A nanobody against a bacterial O-methyltransferase

The target is a bacterial O-methyltransferase, an enzyme that transfers a methyl group to an oxygen atom of its substrate. The site is a mostly helical surface, with adjoining loops, that mixes aromatic, aliphatic and charged side chains.

The target sequence is: MARYDGKLLFKLIVDNNYKNAVEIGTSTGHSGIWIAWALSKTGGKLITFEIDERRYRQALENFKAAGLSDYVEARLGNARELVPKLKGEYDFVFSDADKNWYTNYFKVMAPKLKIGGCFTAHNISKHGGYYGTGEFLHYVESLPNFKTSVDDGGGGVSISYKTAKP

The binder is a nanobody of 121 residues, starting from this sequence: QVQLQESGGGLVQPGGSLRLSCAASGRTDSDYLPSWFRQAPGKEREFVATASWDGDKSFYADSVQGRFTVSRDNAKNTVYLQMNSLKPEDTAVYYCAILDFGGDPFTILYWGQGTQVTVSS

The predicted pose of the binder on its target:
């Protein structure tokens, strides 16, 4: 993940005062550290999902080394199974795993987003087709209750703000 | 490859002060997050402090809040831990750690060799 994208996620959270964040794809914690750092300023918390046990354990150590453990709840498992089981309401989502499931994750998370909250997805381009993500971008751009843009400053991040109930 | 060397440990009386240093080599940019850990005899290694990337906020373990201050000097590629009002409970080997975000999708955690701090009357 580019440093630009981390700063973008940080700014989104702080500027909108988001407090209840979800990340799909922890990896070793790079984006999760940016998100949790922003949440340390807003007083919020991140739930993040990682399927690989080695990456999960490394991410826990990295959150601890960054002093951000109190702002992160990392969960080991398959996000396709775990994300639908999330209860409650959220205001920020970062989707960065399983590119062919971005639309599925969006559909599951959109009803759980507050109005004014946003769903973000990594590796999205507005200037060309790439496998799996073009369909996602077209889908979210078609929705009347979301306002979607793409920030190409780094690896490409789509930003879909929820503007109304369906 | 990042290499870390701690210094500044030693024997000090309760209420005294020490300043630990951690020299980082093998990396010339500031795209890393420095932290301090400690391990007392018979205990697990625990988090002590970390400096934030923007330089305006550091994070501390509850047990050291208000007594310890972390800082960094990017020109010297060095991280510091100022330890004031030391207590016997602060006796431990202190480790410098760096989270390196450079070059790949994986974050790499590097550790120093440790420096002994002993607080005893």
């Amino acid at each position: 993940m580019a440093r630009y994208d981390g700063k973008l996620l940080f700014k989104l959270i702080v500027d909108n005062n988001y407090k209840n964040a979800v990340e799909i794809g922890t990896s070793t914690g790079h984006s999760g550290i940016w998100i949790a750092w922003a949440l340390s300023k807003t007083g919020g918390k991140l739930i993040t999902f990682e399927i690989d046990e080695r990456r999960y354990r490394q991410a826990l150590e990295n959150f601890k080394a960054a002093g951000l453990s109190d702002y992160v709840e990392a969960r080991l498992g398959n996000a396709r199974e775990l994300v639908p089981k999330l209860k409650g309401e959220y205001d920020f989502v970062f989707s960065d795993a399983d590119k062919n499931w971005y639309t599925n994750y969006f559909k599951v998370m959109a009803p759980k987003l507050k109005i004014g909250g946003c769903f973000t997805a990594h590796n999205i381009s507005k200037h060309g087709g790439y496998y799996g993500t073009g369909e996602f971008l077209h889908y979210v751009e078609s929705l009347p209750n979301f306002k979607t843009s793409v920030d190409d400053g780094g690896g490409g991040v789509s930003i879909s703000y929820k503007t109304a109930k369906p | 490859q990042v290499q870390l060397q701690e210094s500044g440990g030693g024997l000090v009386q309760p209420g005294g002060s020490l300043r630990l240093s951690c020299a980082a080599s093998g990396r010339t940019d500031s795209d890393y997050l420095p932290s301090w850990f400690r391990q007392a005899p018979g205990k697990e290694r625990e988090f002590v402090a970390t400096a934030s990337w923007d330089g305006d906020k550091s994070f501390y373990a509850d047990s050291v809040q208000g007594r310890f201050t972390v800082s960094r000097d990017n020109a010297k590629n060095t991280v510091y831990l100022q330890m004031n009002s030391l207590k016997p409970e602060d006796t431990a080997v202190y480790y410098c750690a760096i989270l390196d975000f450079g070059g790949d999708p994986f974050t790499i955690l590097y550790w120093g060799q440790g420096t002994q701090v002993t607080v005893s009357s």

All structures and outcomes described here are computed predictions, unverified by measurement. Residues are numbered sequentially along each chain, not by an antibody scheme. Each candidate is made from the best design so far, called the working design, and is compared with it.

1. The first candidate changes aspartate 56 to tryptophan in the binder's CDR2 loop, and phenylalanine 101 and proline 105 to threonine in CDR3. The prediction flags a possible loss of affinity. Neither the starting design nor this candidate can be placed reliably on the target, so no contact explains the loss. The starting design is retained.

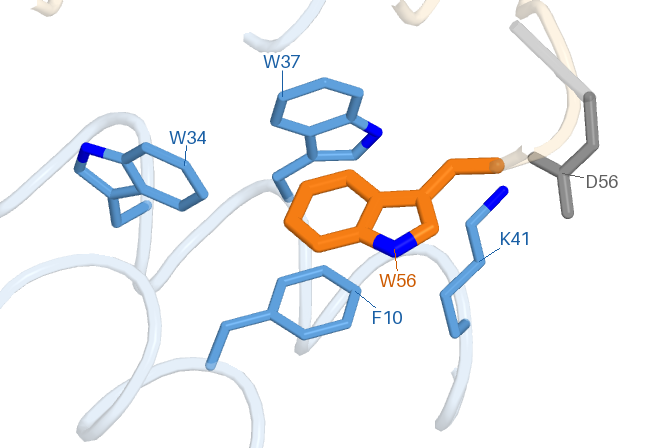
Aspartate 56 to tryptophan, with the old side chain in gray, the new one in orange, and target Phe10, Trp34, Trp37 and Lys41 in blue. These views use one predicted model apiece and draw its polar contacts as dashes; some don't hold up in repeat predictions, and the text doesn't count them.

2. Mutating leucine 99 to tyrosine, in CDR3, gives a candidate predicted to associate less readily than the working design. An aliphatic side chain becomes a larger ring bearing a hydroxyl, but with the binding geometry still unsettled, the cause remains unknown. The mutation is dropped.

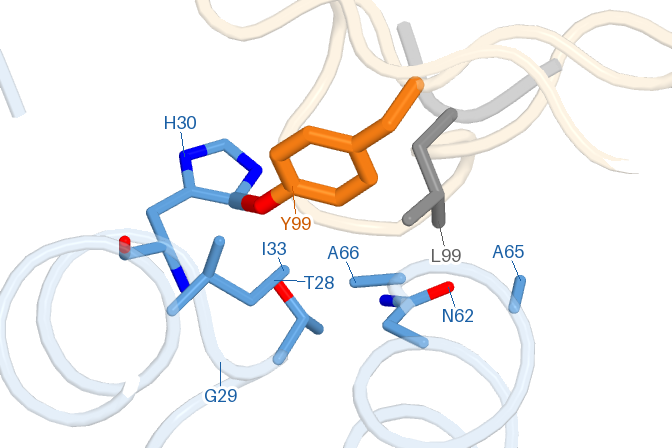
Leucine 99 to tyrosine, with target residues including His30, Ile33, Asn62 and Ala65.

3. With the mutation of leucine 99 to valine, predicted affinity for the target decreases. Valine keeps this CDR3 position hydrophobic but shortens its reach. Again there is no dependable complex to interpret, and Leu99 stays.

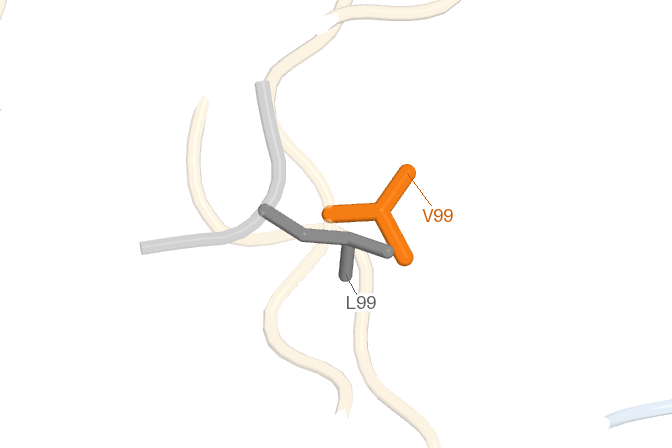
Leucine 99 to valine, with the old binder laid onto the new pose and no target residue near enough to draw.

4. This candidate combines serine 52 to phenylalanine in CDR2 with glycine 103 to serine and threonine 107 to serine in CDR3. The computed result is a large improvement. The binder now takes a well-defined position, with its Phe52 lying against target Trp37 and Leu68, while neither new serine makes a lasting contact. A phenyl ring suits these nonpolar neighbors and plausibly anchors the loop, although its effect cannot be separated from that of the serines. All three mutations enter the working design.

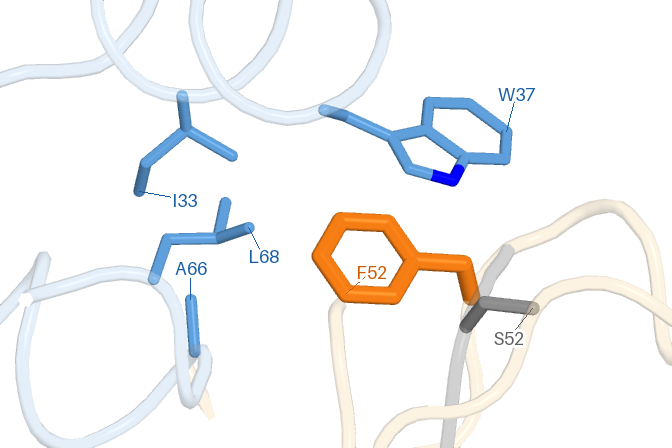
Serine 52 to phenylalanine, with target Ile33, Trp37, Ala66 and Leu68.

5. Once leucine 99 is changed to isoleucine, the binder is expected to grip the target more tightly than the working design does. Both isomers rest against target Asn62 and Ala65, and elsewhere in CDR3 Phe106 loses its packing with target Arg54 and Arg55. The contacts alone do not explain the gain, though isoleucine's shape may fit the same patch of helix better. Ile99 is carried forward.

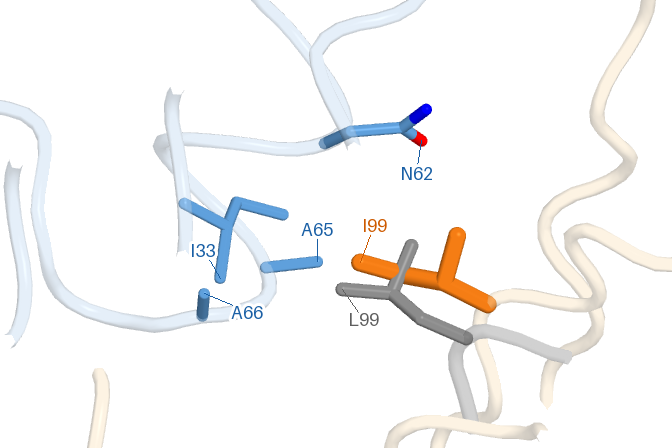
Leucine 99 to isoleucine, with target Ile33, Asn62, Ala65 and Ala66.

6. The mutations here are phenylalanine 59 to leucine in CDR2, with isoleucine 99 to arginine and phenylalanine 101 to tyrosine in CDR3. The model signals a large loss of affinity. In the working design, Phe59 lies against target Ser40, Gly67, Leu68 and Tyr71, Ile99 meets target Asn62 and Ala65, and Phe101 meets target His30 and Ile33. The candidate no longer docks convincingly. The missing ring, the new charge or the added hydroxyl could each disturb this packing, and none of the mutations is kept.

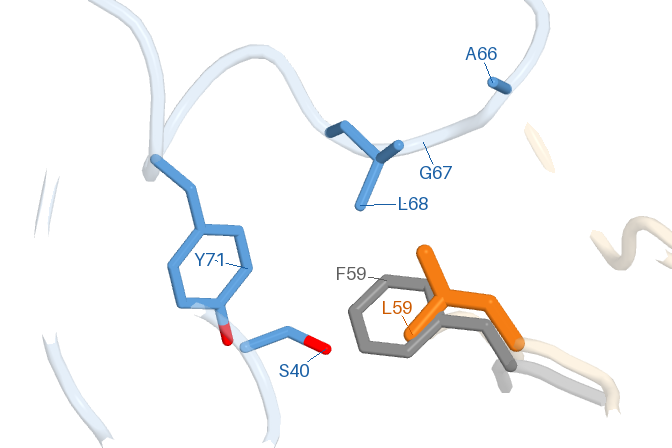
Phenylalanine 59 to leucine, with target Ser40, Ala66, Gly67, Leu68 and Tyr71.

7. Changing tryptophan 53 to tyrosine, in CDR2, yields a binder modelled as associating less readily than the working design. Trp53 spans target Arg3, His30, Ile33 and Trp34, whereas tyrosine reaches only Arg3 and Trp34. Binder Phe59 also loses touch with target Gly67. A single ring seems too small for the surface that the indole covers, and Trp53 is retained.

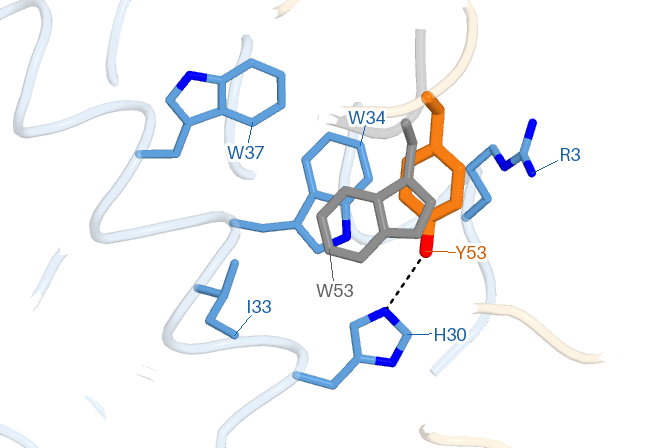
Tryptophan 53 to tyrosine, with target Arg3, His30, Ile33, Trp34 and Trp37.

8. When aspartate 54 to glutamate in CDR2 is paired with phenylalanine 101 to arginine in CDR3, affinity is predicted to fall sharply. Beforehand, Asp54 forms a salt bridge with target Lys7 and Phe101 sits against target His30 and Ile33; afterward, no reliable arrangement emerges. Glutamate keeps the charge but extends it, while arginine brings a charge to a partly nonpolar patch. The latter looks more disruptive, but neither is tested alone. Both are discarded.

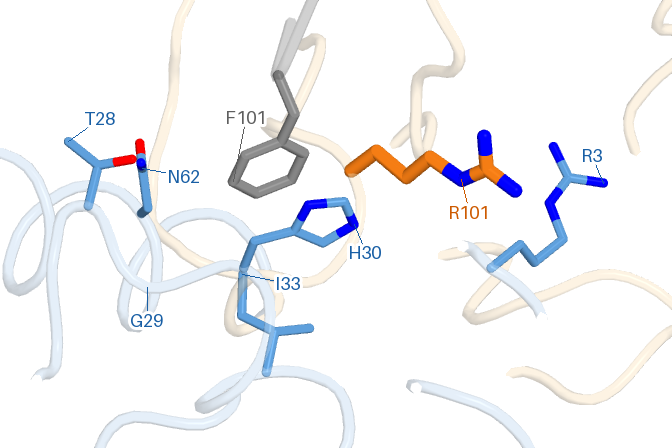
Phenylalanine 101 to arginine, with the candidate laid onto the earlier design's pose beside target residues including Arg3, His30, Ile33 and Asn62.

9. The next candidate changes only phenylalanine 101 to histidine. Its predicted effect on binding is a severe impairment. Histidine still meets target His30 but gives up Ile33, and a hydrogen bond that binder Ser107 makes to target Asn62 in the working design also disappears. The smaller, more polar ring is probably a poor partner for the isoleucine. Phe101 stays.

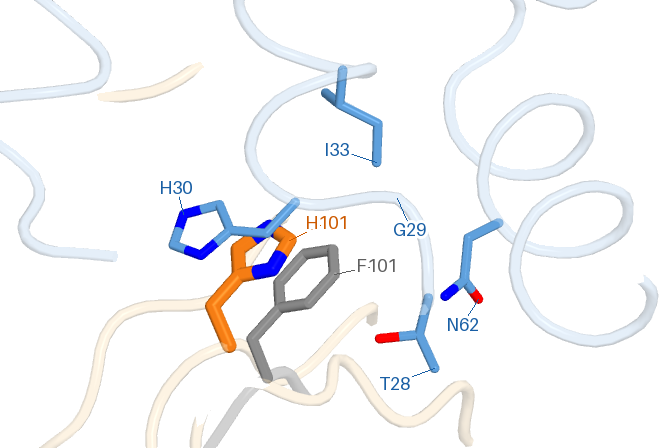
Phenylalanine 101 to histidine, with target Thr28, Gly29, His30, Ile33 and Asn62.

10. After the mutation of tryptophan 53 to valine, the binder is expected to hold the target far more loosely than the working design does. Valine keeps contact with target Arg3 but abandons His30, Ile33 and Trp34. Binder Leu33 also parts from target Ile33, and binder Ser107 loses its hydrogen bond to target Asn62. New packing, of binder Phe106 with target Arg54 and Arg55 and of binder Ile108 with target Asn62, evidently does not compensate. The decline from tryptophan through tyrosine to valine suggests that this position depends on a broad aromatic face. The working design is unchanged.

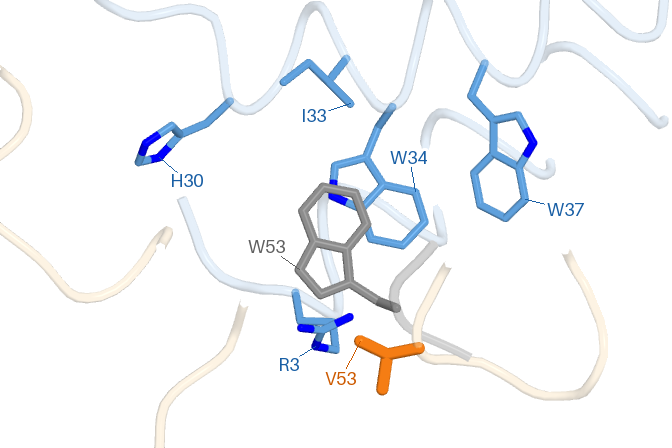
Tryptophan 53 to valine, with target Arg3, His30, Ile33, Trp34 and Trp37.

11. Three CDR3 mutations come together: isoleucine 99 to valine, phenylalanine 101 to tyrosine and phenylalanine 106 to leucine. The prediction points to a large loss of affinity. Val99 keeps target Asn62 but loses Ala65, and Tyr101 keeps target His30 but loses Ile33. Leu106 settles against target Arg54 and Arg55, whereas Phe106 only grazes target Thr28. The loss of Ile33 echoes the histidine candidate, though the blame cannot be apportioned. The candidate is set aside.

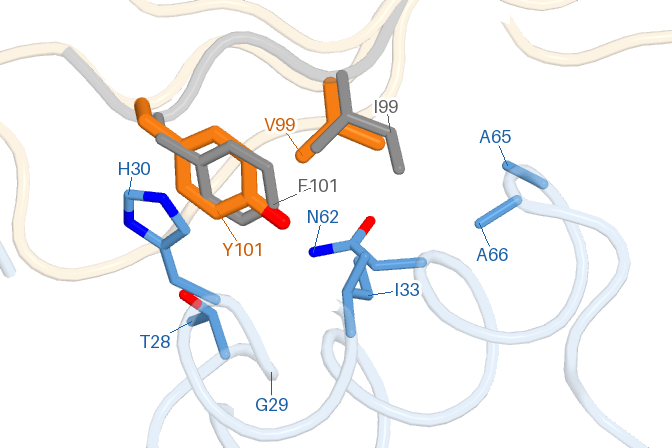
Phenylalanine 101 to tyrosine and isoleucine 99 to valine, with target residues including His30, Ile33, Asn62 and Ala65.

12. Mutating isoleucine 108 to threonine, in CDR3, produces a candidate predicted to associate more readily than the working design. Neither residue touches the target consistently. New packing appears elsewhere: binder Asp54 with target Lys7, binder Phe101 with target Gly29, and binder Phe106 with target Arg54. The smaller, polar side chain may therefore act indirectly, by altering how the loop settles. Thr108 joins the working design.

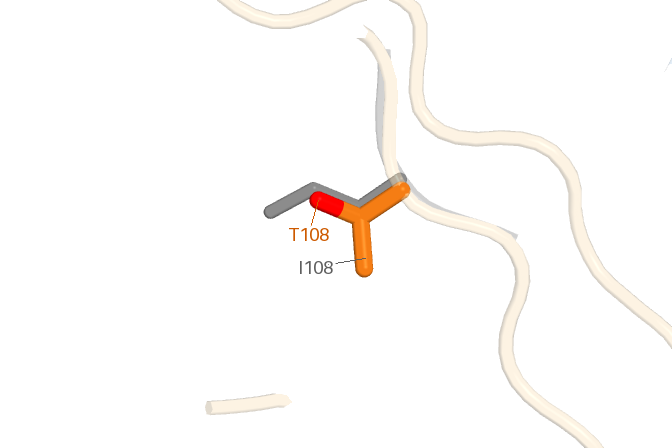
Isoleucine 108 to threonine, with no target residue near enough to draw.

13. With proline 105 changed to serine in CDR3, computed affinity stays about the same. Proline brushes target Thr28 and Arg55, and the more flexible serine adds similarly faint contacts with Ser27, Arg54 and Gln58. Binder Asp104 gains a backbone hydrogen bond to target Ser27, while packing is lost between binder Asp54 and target Lys7 and between binder Phe106 and target Arg55. These changes may cancel. The candidate is not adopted.

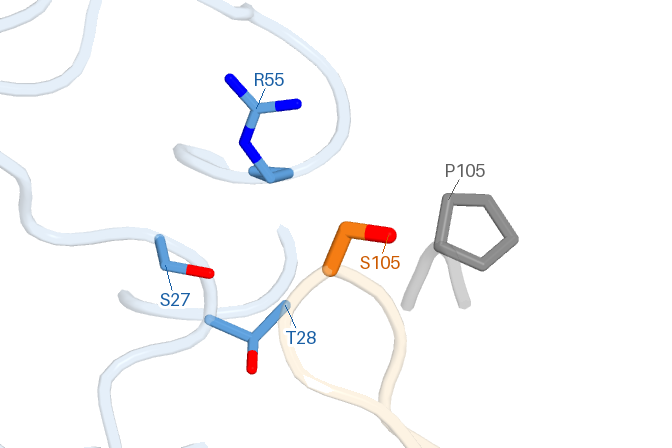
Proline 105 to serine, with target Ser27, Thr28 and Arg55.

14. This candidate pairs threonine 28 to leucine, in the binder's CDR1, with proline 105 to serine. The modelled result is an improvement in binding. Ser105 makes only glancing contacts, and the same backbone hydrogen bond is gained and the same packing lost as with serine alone. Since that single mutation is about neutral, the gain appears to need Leu28, by itself or together with Ser105. The contacts do not say why, for binder position 28 has no steady partner on the target before or after. Both mutations are carried forward.

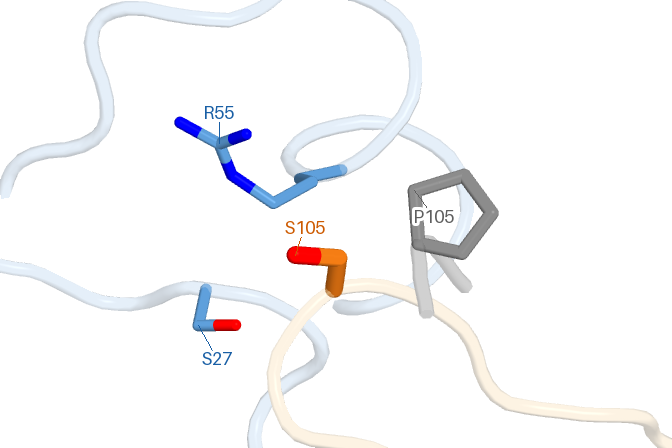
Proline 105 to serine, with target Ser27 and Arg55.

15. Once threonine 50 is changed to leucine in CDR2 and leucine 109 to lysine in CDR3, the binder is predicted to grip far more loosely than the working design does. Thr50 rests against target Ala66 and forms a hydrogen bond to its backbone, while Leu109 covers target Ala65. The candidate cannot be positioned with confidence. One mutation removes the bonding hydroxyl and the other puts a charge beside a methyl group, so either could be responsible. Neither is kept.

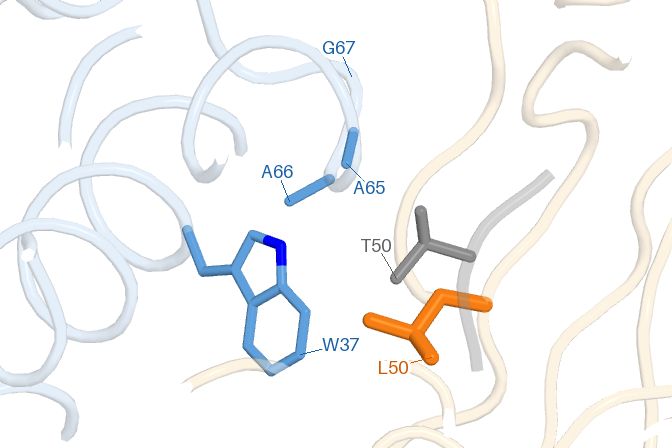
Threonine 50 to leucine, with target Trp37, Ala65, Ala66 and Gly67.

The best design overall is candidate 14, which differs from the start by Leu28, Phe52, Ile99, Ser103, Ser105, Ser107 and Thr108. It has a confidently modelled interface and is predicted to bind far better than the starting design.

Its sequence is: QVQLQESGGGLVQPGGSLRLSCAASGRLDSDYLPSWFRQAPGKEREFVATAFWDGDKSFYADSVQGRFTVSRDNAKNTVYLQMNSLKPEDTAVYYCAIIDFGSDSFSTLYWGQGTQVTVSS

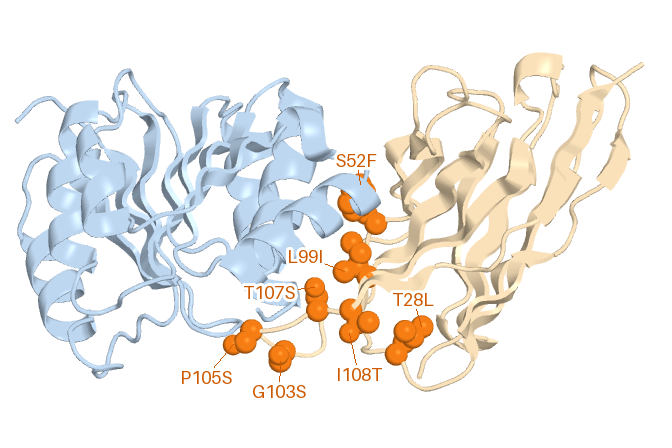
The whole final complex, with the target in pale blue, the binder in pale orange and the side chains that differ from the start as orange spheres.

The predictions favor a binder that lays aromatic side chains across the target's helices. Position 53 does best with the broad ring of tryptophan, over target His30, Ile33 and Trp34, and position 101 with nonpolar phenylalanine, beside target Gly29, His30 and Ile33. Binder Phe52 covers target Trp37 and Leu68, and binder Phe59 covers target Gly67, Leu68 and Tyr71, though neither is tested alone. Around target Ala65 and Ala66, the favored binder residues are uncharged: aliphatic Ile99 and Leu109, framework Phe37 and Phe47, and Ser35 and Thr50, whose small hydroxyl-bearing side chains bond to the target backbone.

Polar contacts complete the modelled interface. Binder Asp31 and Asp54 form salt bridges with target Arg3 and Lys7, respectively, while hydrogen bonds link binder Asp104 to target Ser27 and binder Ser107 to target Gln58 and Asn62. The predictions also favor binder Thr108 and Leu28, although neither has a steady contact. They disfavor smaller side chains at position 53 and more polar ones at 101. On the weaker evidence of combined mutations, they also disfavor a positive charge at 99 or 109 and the loss of the hydroxyl at 50.